The target is methionine aminopeptidase (map) from Saccharolobus solfataricus.

Target sequence: MTEDELNKLLLAGKIAAKARDEVSLDVKASAKVLDICEEVESIIIENKAFPSFPCNISINSEAAHYSPTINDEKRIPEGAVVKLDLGAHIDGFISDTAITISLDSRYQRLLDASKTALEAAITNFKAGLSIGEIGRVIEKVIRAQGYKPIRNLGGHLIRRYELHAGVFIPNVYERGLGVIQSDSVYAIEPFATDGGGEVVEGKSITIYSLKNPNIKGLSSRENELIDFIYTRFNYLPFSERWLKEFSTNVDELRNNIKNLVKKGALRGYPILIEIKKGVVSQFEHTVIVKGDSIIVSTKSL

Starting nanobody, numbered sequentially along the chain: QVQLVESGGGVVQPGRSLRLSCAASGFTFSYYDMGWYRQAPGKQRELVASISSSGGSTNYADSVKGRFTISRDNSKNTMYLQMNSLKPEDTAVYYCAAGRYFEWGLSYDYWGQGTQVTVSS

Modelled complex:
Amino acid sequence: MTEDELNKLLLAGKIAAKARDEVSLDVKASAKVLDICEEVESIIIENKAFPSFPCNISINSEAAHYSPTINDEKRIPEGAVVKLDLGAHIDGFISDTAITISLDSRYQRLLDASKTALEAAITNFKAGLSIGEIGRVIEKVIRAQGYKPIRNLGGHLIRRYELHAGVFIPNVYERGLGVIQSDSVYAIEPFATDGGGEVVEGKSITIYSLKNPNIKGLSSRENELIDFIYTRFNYLPFSERWLKEFSTNVDELRNNIKNLVKKGALRGYPILIEIKKGVVSQFEHTVIVKGDSIIVSTKSL
Amino acid sequence: QVQLVESGGGVVQPGRSLRLSCAASGFTFSYYDMGWYRQAPGKQRELVASISSSGGSTNYADSVKGRFTISRDNSKNTMYLQMNSLKPEDTAVYYCAAGRYFEWGLSYDYWGQGTQVTVSS
Repeated sequence: MTEDELNKLLLAGKIAAKARDEVSLDVKASAKVLDICEEVESIIIENKAFPSFPCNISINSEAAHYSPTINDEKRIPEGAVVKLDLGAHIDGFISDTAITISLDSRYQRLLDASKTALEAAITNFKAGLSIGEIGRVIEKVIRAQGYKPIRNLGGHLIRRYELHAGVFIPNVYERGLGVIQSDSVYAIEPFATDGGGEVVEGKSITIYSLKNPNIKGLSSRENELIDFIYTRFNYLPFSERWLKEFSTNVDELRNNIKNLVKKGALRGYPILIEIKKGVVSQFEHTVIVKGDSIIVSTKSL
Repeated sequence: QVQLVESGGGVVQPGRSLRLSCAASGFTFSYYDMGWYRQAPGKQRELVASISSSGGSTNYADSVKGRFTISRDNSKNTMYLQMNSLKPEDTAVYYCAAGRYFEWGLSYDYWGQGTQVTVSS
């Protein structure tokens, strides 16, 4: 990793942390989820970066993968437990971070479980450590608070223009996952729940990414949309909200997206929901491993 | 060392049934979502069915709904696919896969070698 690449990672991290910390203050009952996520994305752009994925705002048993749609009217319920998940990139050098906000004081211990697990994981994070040992640290902290880690969801290795680069950082102990590598970037994201400790796919799909830009038999309009997506987002996830410049006809745009997913050009990311509808808490940082030390790029200023 | 070993494939006539098994070892089976994929000659590998780590949620490709049933027994580290009313278009190599969600999708970390299913007279 060059000094220039490291500086882009650090700046992307600072920008994501700024957006997270400023906008979390606006997470209140009756607030529109669209307004919250557009403000996150606006702060990132105003600071000369790009969102690395659409702002996620996941409520209660929703664990991940909801981003507001065009003209979305969804509002935060009274007493909600809200996961705000966002990221920034500069030339494909990515930050990824999340915070949970509870509007119900009864869930504070649940939030503390995932937050403390993240802190403990970071304290133990170093090159050469077994990745499964990070899972042990996270699992131990969460279970000691009386909650369950989500065992089929976790953190990941990050590379340039790749949010998931093939390495899983578990929330539970597991052998055979290899070791933490120096000169690498990871997202660490403990998920705690008062439910069953696993996620399943829901029906809603609001986030997409380019899968295969070379699918044959597409219409001219479909190929134009693929070129637009590749030029603007590369292989990073995107929202329909970011495609308004391509088409102002929302129904036509949605049909094009659906067809491209069906044909294998795009991938959709269904909402992830806790299997027993338990409440989910998530905290996440991006960490950079350099030599024998780590840098938390998304730490608060 | 992780192993996923499929069995139960073979040659059957249309309308008949087969039951596939996938025996898992070398990892904590109950932590993983499992899936059956298939690949016919000249075609892309496609998801046939998937099952959550507890077995509490299942999903099926439209082409097999009502005919195929996925299940798992976490005490035996085994996943199953009951395939009823088989059609020639079900002919493929069937793969078992194990995976988990990271923030950006289900990642199948482990794959079996596959078992051949042939439906023909």

None of these binders has been made or tested, so all structures and binding outcomes are predictions.

## Design 1: S50T+F102Y

The predicted interaction between the target and the S50T+F102Y variant is about the same as at the start. In the binder's CDR3, Phe102 lies against target His156, His164 and Phe168. Tyr102 trades His156 for Gly166 and Val167, hydrogen bonding to the Gly166 backbone. CDR2 position 50 makes no lasting contact as serine or threonine. The starting nanobody remains the current lead.

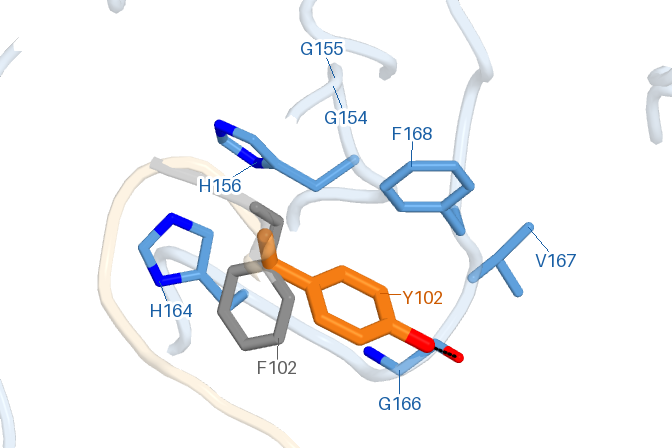
F102Y, with the old side chain in gray, the new one in orange, and target residues including His164, Gly166 and Phe168 in blue. These views use one predicted model apiece and draw its polar contacts as dashes; some don't hold up in repeat predictions, and the text doesn't count them.

## Design 2: Y31V+S54I

Carrying Y31V+S54I, the binder is predicted to bind far worse than the current lead. Its CDR1 Tyr31 rests on target Arg151 and Val172, and its CDR2 Ser54 hydrogen bonds to target Glu198. The variant cannot be placed reliably, so its contacts are unknown. Losing either the ring or the serine hydroxyl could be responsible.

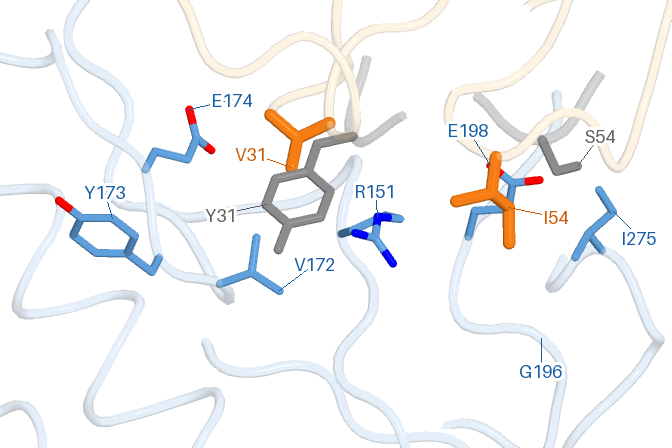
Y31V+S54I, with target Arg151, Val172, Glu174 and Glu198.

## Design 3: F102Y+S107D

With F102Y+S107D, predicted binding is essentially unaffected. The binder's Ser107, in CDR3, only grazes target His164, whereas Asp107 hydrogen bonds to it and forms a salt bridge with target Arg267. Binder Tyr102 again reaches target Gly166 and Val167. The new polar contacts may only repay the cost of stripping water from a charged group. Neither edit is kept.

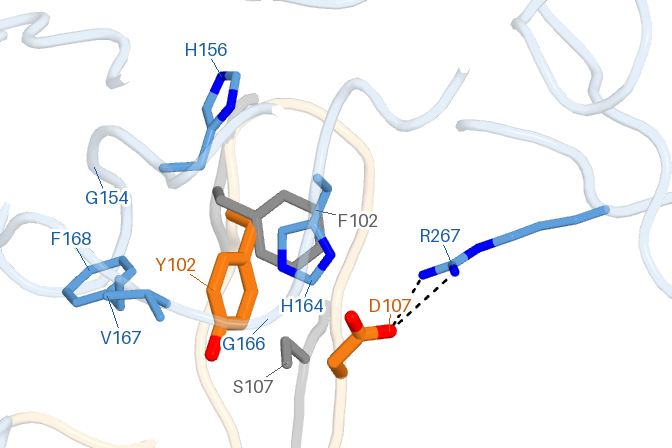
F102Y+S107D, with target His164, Gly166, Phe168 and Arg267.

## Design 4: Y101L+F102W

Y101L+F102W weakens predicted binding and leaves the binder's placement uncertain. In the current lead, CDR3 Tyr101 sits among target Asn152, Leu153, Val199 and Leu272 and hydrogen bonds to Glu201, while its backbone pairs with those of Asn152 and Gly154. Leucine lacks the ring and hydroxyl, and tryptophan may crowd the neighboring site, but the two effects cannot be separated.

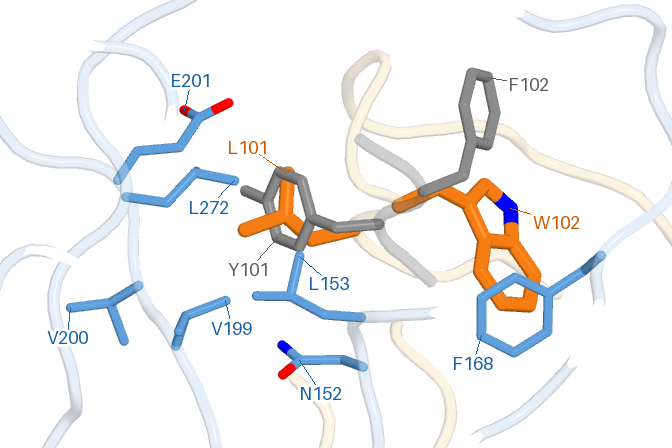
Y101L+F102W, with target Asn152, Leu153, Phe168 and Glu201.

## Design 5: F102Y+Y110H

The modelled interaction between the target and the F102Y+Y110H variant benefits slightly. Binder Tyr102 now keeps the phenylalanine's contacts, including target His156, while adding Gly166, Val167 and the hydrogen bond to the Gly166 backbone. Binder Trp104 also reaches target Asn56. CDR3 position 110 has no stable contact either way, and the earlier F102Y designs were neutral, so the source of the gain is unclear. This becomes the current lead.

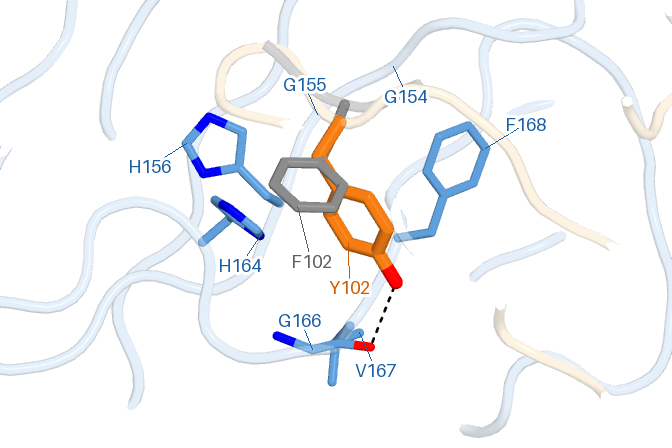
F102Y, with target His156, His164, Gly166, Val167 and Phe168.

## Design 6: G56D+H110Y

Carrying G56D+H110Y, the binder is expected to bind much like the current lead. Its CDR2 Gly56 only brushes target Ile275, while Asp56 forms a salt bridge with target Lys276. Elsewhere, binder Asp33 comes near the like-charged target Glu198, and binder Trp104 leaves target Asn56, which may offset the bridge. The restored Tyr110 has no steady partner. The lead is unchanged.

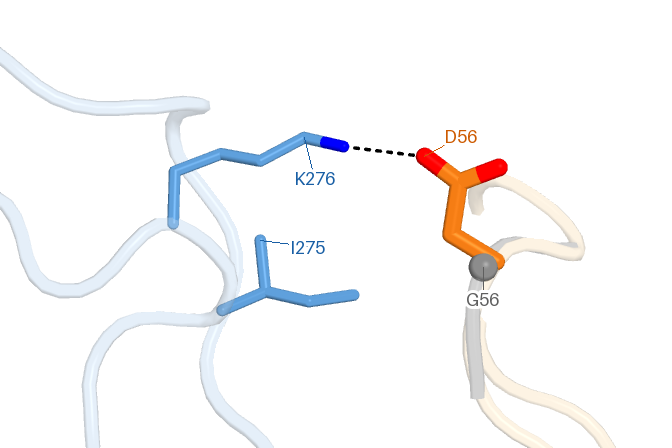
G56D, with target Ile275 and Lys276.

## Design 7: S53Q+L106F

With S53Q+L106F, predicted binding suffers badly. In the current lead, CDR2 Ser53 hydrogen bonds to target Arg151 and Glu198, and CDR3 Leu106 skims target Glu201 and Arg267. Both replacements are bulkier and either might not fit, but there is no trustworthy model of the complex to show which.

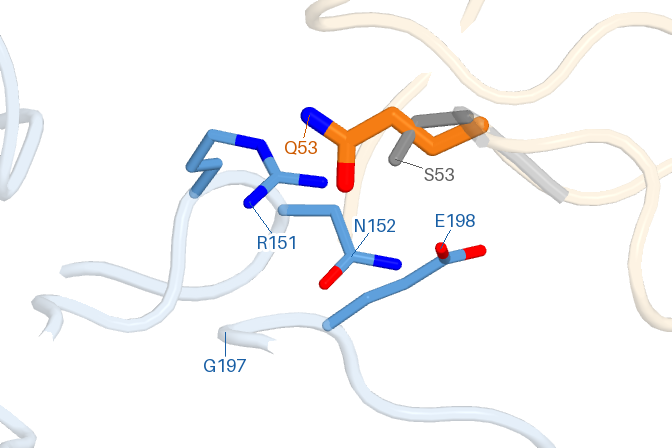
S53Q, with target Arg151, Asn152 and Glu198.

## Design 8: S57R+H110Y

S57R+H110Y improves predicted binding. In the binder's CDR2, Arg57 leans on target Val200 as serine did, and position 110 still makes no lasting contact, so the contacts do not explain the gain. A long, positive side chain may suit a surface bearing target Glu198 and Glu201. The new current lead differs from the start by S57R+F102Y.

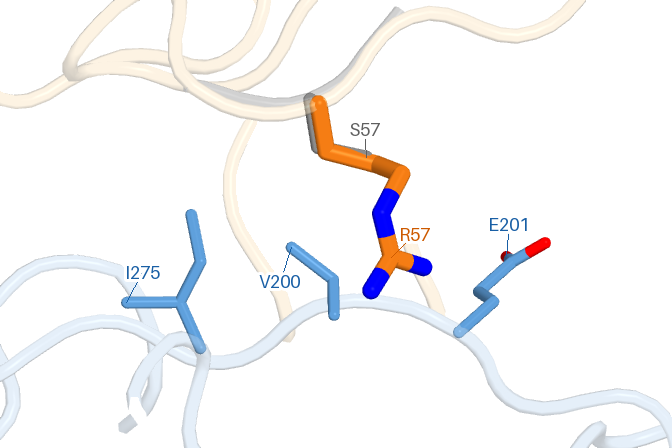
S57R, with target Val200, Glu201 and Ile275.

## Design 9: R57S+E103D

The computed interaction between the target and the R57S+E103D variant suffers. The binder's Glu103, in CDR3, sits close to an acidic cluster of target Asp85, Asp96, Glu189 and Glu284. The shorter Asp103 keeps that charge mismatch and loses hydrogen bonds to target His65 and His156. Binder Ser57 still touches target Val200, but removing the arginine could also account for the decline.

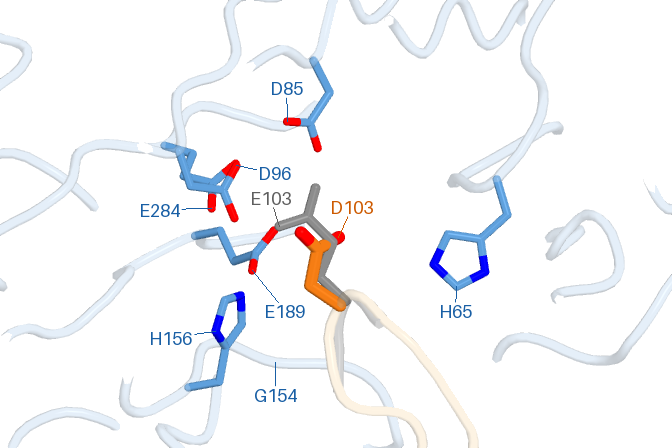
E103D, with target His65, Asp85, Asp96, His156, Glu189 and Glu284.

## Design 10: S50V+R57S

Carrying S50V+R57S, the binder is predicted to bind worse than the current lead. Its position 50 finds no steady partner as serine or valine, and Ser57 stays on target Val200. Binder Glu103 loses its backbone bond to target Gly154 and its packing against Glu189, while the backbone of binder Trp104 gains a bond to target His65. The edit shared with the previous design is R57S.

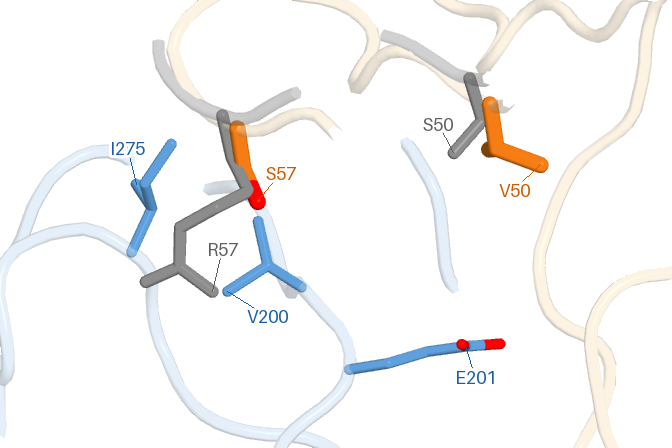
S50V+R57S, with target Val200, Glu201 and Ile275.

## Design 11: R57S+N59Y

With R57S+N59Y, modelled binding suffers. The binder's CDR2 position 59 does not engage the target as either residue, and Ser57 retains target Val200. The backbone of binder Ser53 loses its hydrogen bond to target Glu198. The missing arginine is again a plausible cause.

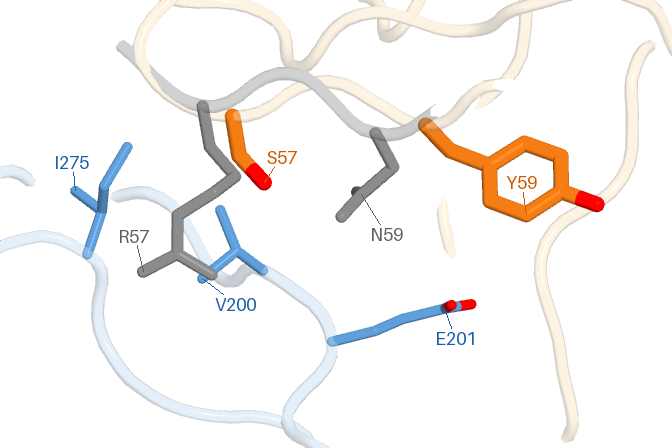
R57S+N59Y, with target Val200, Glu201 and Ile275.

## Design 12: R57S+Y110V

R57S+Y110V weakens predicted binding. Binder position 57 still meets target Val200, and position 110 has no stable contact. Other contacts shift both ways: binder Tyr102 gains target His156, for example, while binder Trp104 loses target Tyr269. R57S has now fared worse with four different companion edits, which suggests that Arg57 matters in this lead.

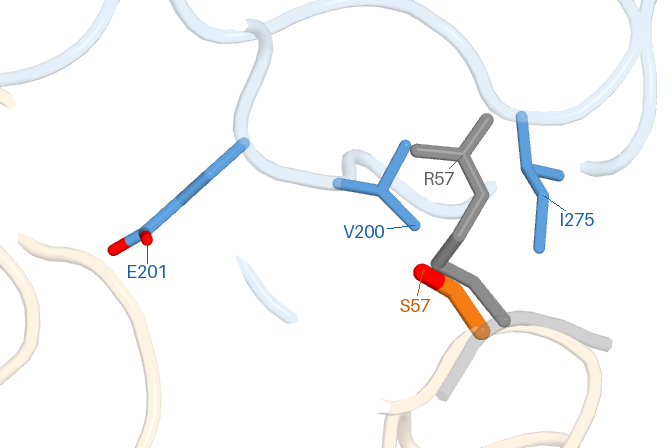
R57S, with target Val200, Glu201 and Ile275.

## Design 13: S50R+W104F

The predicted interaction between the target and the S50R+W104F variant benefits. Where binder Ser50 had no partner, Arg50 is long enough to form a salt bridge with target Glu201. In CDR3, Phe104 occupies the tryptophan's largely hydrophobic pocket of target Phe53, His65, Leu163, Ile207, Pro237 and Tyr269. It gives up target His164 and hydrogen bonds to His65 through its backbone. Either edit could supply the gain, and both enter the current lead.

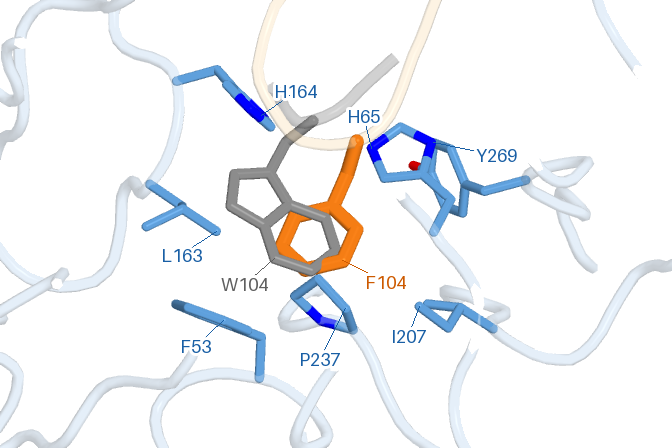
W104F, with target Phe53, His65, Leu163, Ile207, Pro237 and Tyr269.

## Design 14: R50S+R57T+F104W

Carrying R50S+R57T+F104W, the binder is expected to bind far worse than the current lead. Its Ser50 loses the salt bridge to target Glu201. Thr57 keeps target Val200 but lacks the hydrogen bond that the lead's Arg57 makes to the Glu201 backbone. Binder Trp104 gains target Asn56 and His164 but leaves Tyr269. The large drop is consistent with undoing the two preceding gains at once.

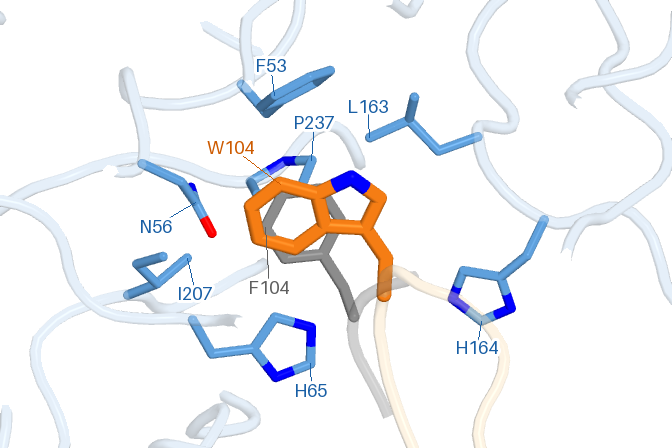
F104W, with target Phe53, Asn56, His65 and His164.

## Design 15: S54K+R57I+R100I+G105T

With S54K+R57I+R100I+G105T, predicted binding falls sharply, and no dependable bound arrangement emerges. In the current lead, Ser54 bonds to target Glu198 and Arg57 to target Glu201. Its CDR3 Arg100 lies against target Asn152 and Phe168 and forms a salt bridge with Glu174, while Gly105 lightly touches target His65 and Tyr269. Several polar anchors go together, so no single edit can be blamed.

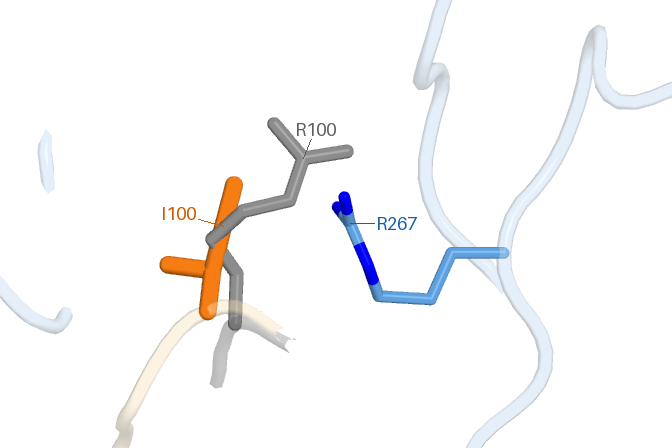
R100I, with the old binder superimposed on the new pose and target Arg267 drawn.

## Design 16: R50S+S53G+R57S+E103K+S107T

R50S+S53G+R57S+E103K+S107T slightly improves predicted binding. Where binder Glu103 faced like charges, Lys103 forms salt bridges with target Asp85, Asp96, Glu189 and Glu284. Binder Thr107 also gains contact with target His164. In exchange, the binder loses both arginines' links to target Glu201 and Ser53's hydrogen bonds to target Arg151 and Glu198. The charge reversal plausibly compensates for these losses, though it is not tested alone. All five edits carry into the current lead.

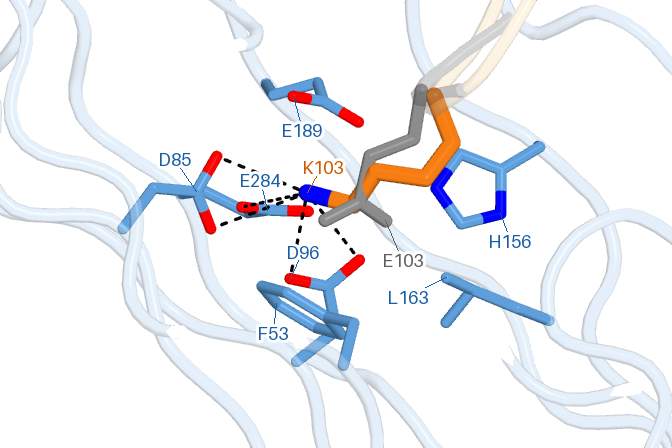
E103K, with target Asp85, Asp96, Glu189 and Glu284.

## Design 17: F104M+Y108W

The computed interaction between the target and the F104M+Y108W variant is largely unaffected. Binder Met104 keeps target Leu163, Pro237 and Tyr269 but loses Phe53, Asn56, His65 and Ile207. CDR3 position 108 makes no lasting contact before or after. The pocket appears to tolerate a flexible hydrophobic side chain, at least in this pairing. The lead keeps Phe104 and Tyr108.

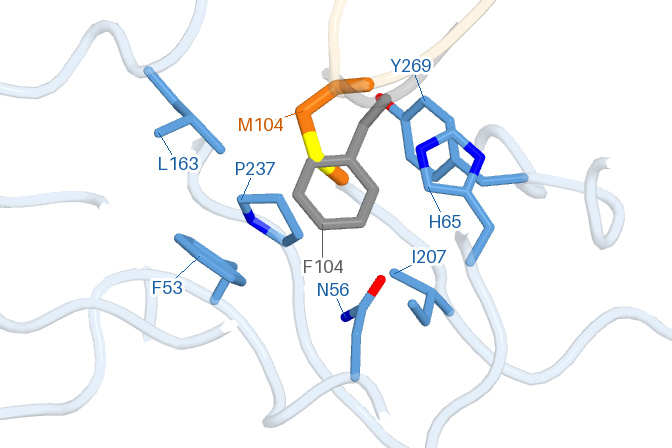
F104M, with target Phe53, Leu163, Pro237 and Tyr269.

## Design 18: T107F

Carrying T107F, the binder is predicted to bind better than the current lead, which it replaces. Both threonine and phenylalanine rest against target His164, and the gain belongs to this one edit. The partner is unchanged, so the likely reason is that an aromatic ring offers the histidine a broader surface.

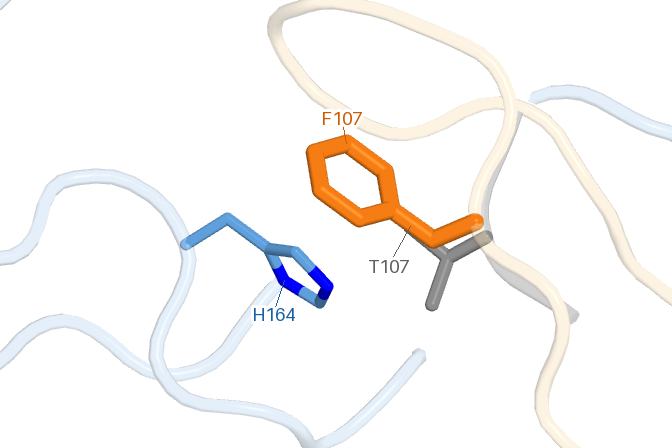
T107F, with target His164.

## Design 19: S50R

With S50R, predicted binding stays about the same. Binder Arg50 restores the salt bridge to target Glu201, and binder Ser52 gains a hydrogen bond to target Glu198. However, the bonds from binder Tyr32 to target Glu174 and from the binder's Gly53 backbone to Glu198 disappear. These changes may cancel, and the edit is not kept.

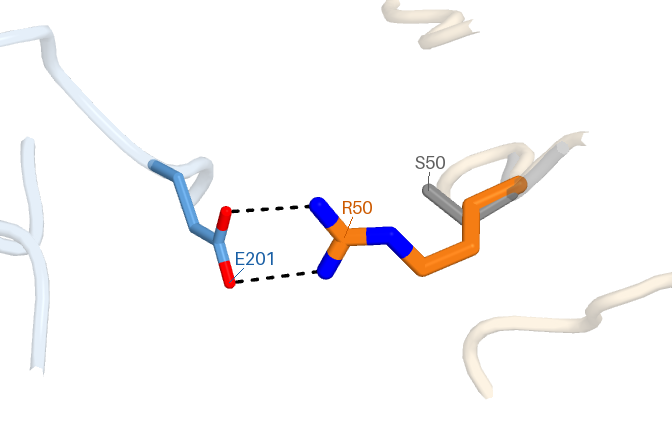
S50R, with target Glu201.

## Overall best design

Design 18 is the best overall and is predicted to bind far better than the starting nanobody, with a confidently modelled interface. It differs from the start by S53G+F102Y+E103K+W104F+S107F.

Final sequence: QVQLVESGGGVVQPGRSLRLSCAASGFTFSYYDMGWYRQAPGKQRELVASISGSGGSTNYADSVKGRFTISRDNSKNTMYLQMNSLKPEDTAVYYCAAGRYYKFGLFYDYWGQGTQVTVSS

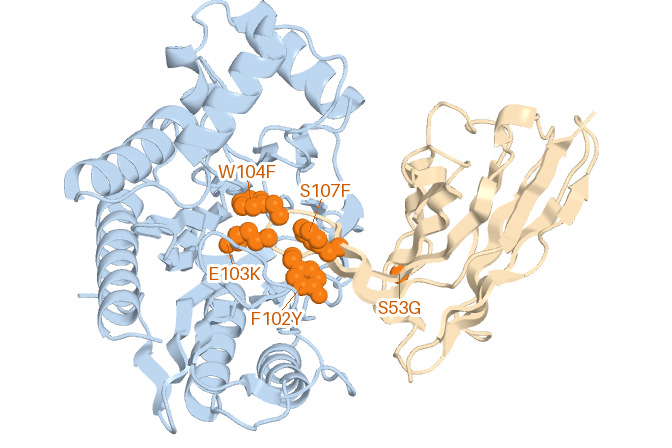
The final complex, with the target in pale blue, the binder in pale orange, and side chains that differ from the start as orange spheres.

## What this target wants

The predictions favor a CDR3 that carries a positive charge among aromatic side chains. Lysine at binder position 103 complements target Asp85, Asp96, Glu189 and Glu284, where an acidic residue meets like charges. Position 104 suits a hydrophobic group for the pocket around target Leu163, Pro237 and Tyr269: phenylalanine is retained, and methionine appears tolerated. Phenylalanine at 107, against target His164, is the only gain traced to a single edit. Position 102 accepts tyrosine or phenylalanine beside target Phe168.

Every lead keeps the binder's Tyr31 against target Arg151 and Val172, Ser54 bonded to target Glu198, Arg100 paired with target Glu174, and Tyr101 along target Asn152 to Gly154. Designs replacing these residues lose both predicted binding and a reliable pose, although each carries more than one edit. Binder position 53 is small, serine or glycine, in every lead.

Arginines at binder positions 50 and 57 can reach target Glu201, but their value seems to depend on context. Removing Arg57 accompanies weaker predicted binding whenever position 103 is acidic, yet the best design has neither arginine and gains nothing from Arg50.

The predictions argue against stripping out the retained anchors, enlarging positions 53 and 106 together, or counting on an added salt bridge alone, since those from binder Asp56 and Asp107 come with no net benefit.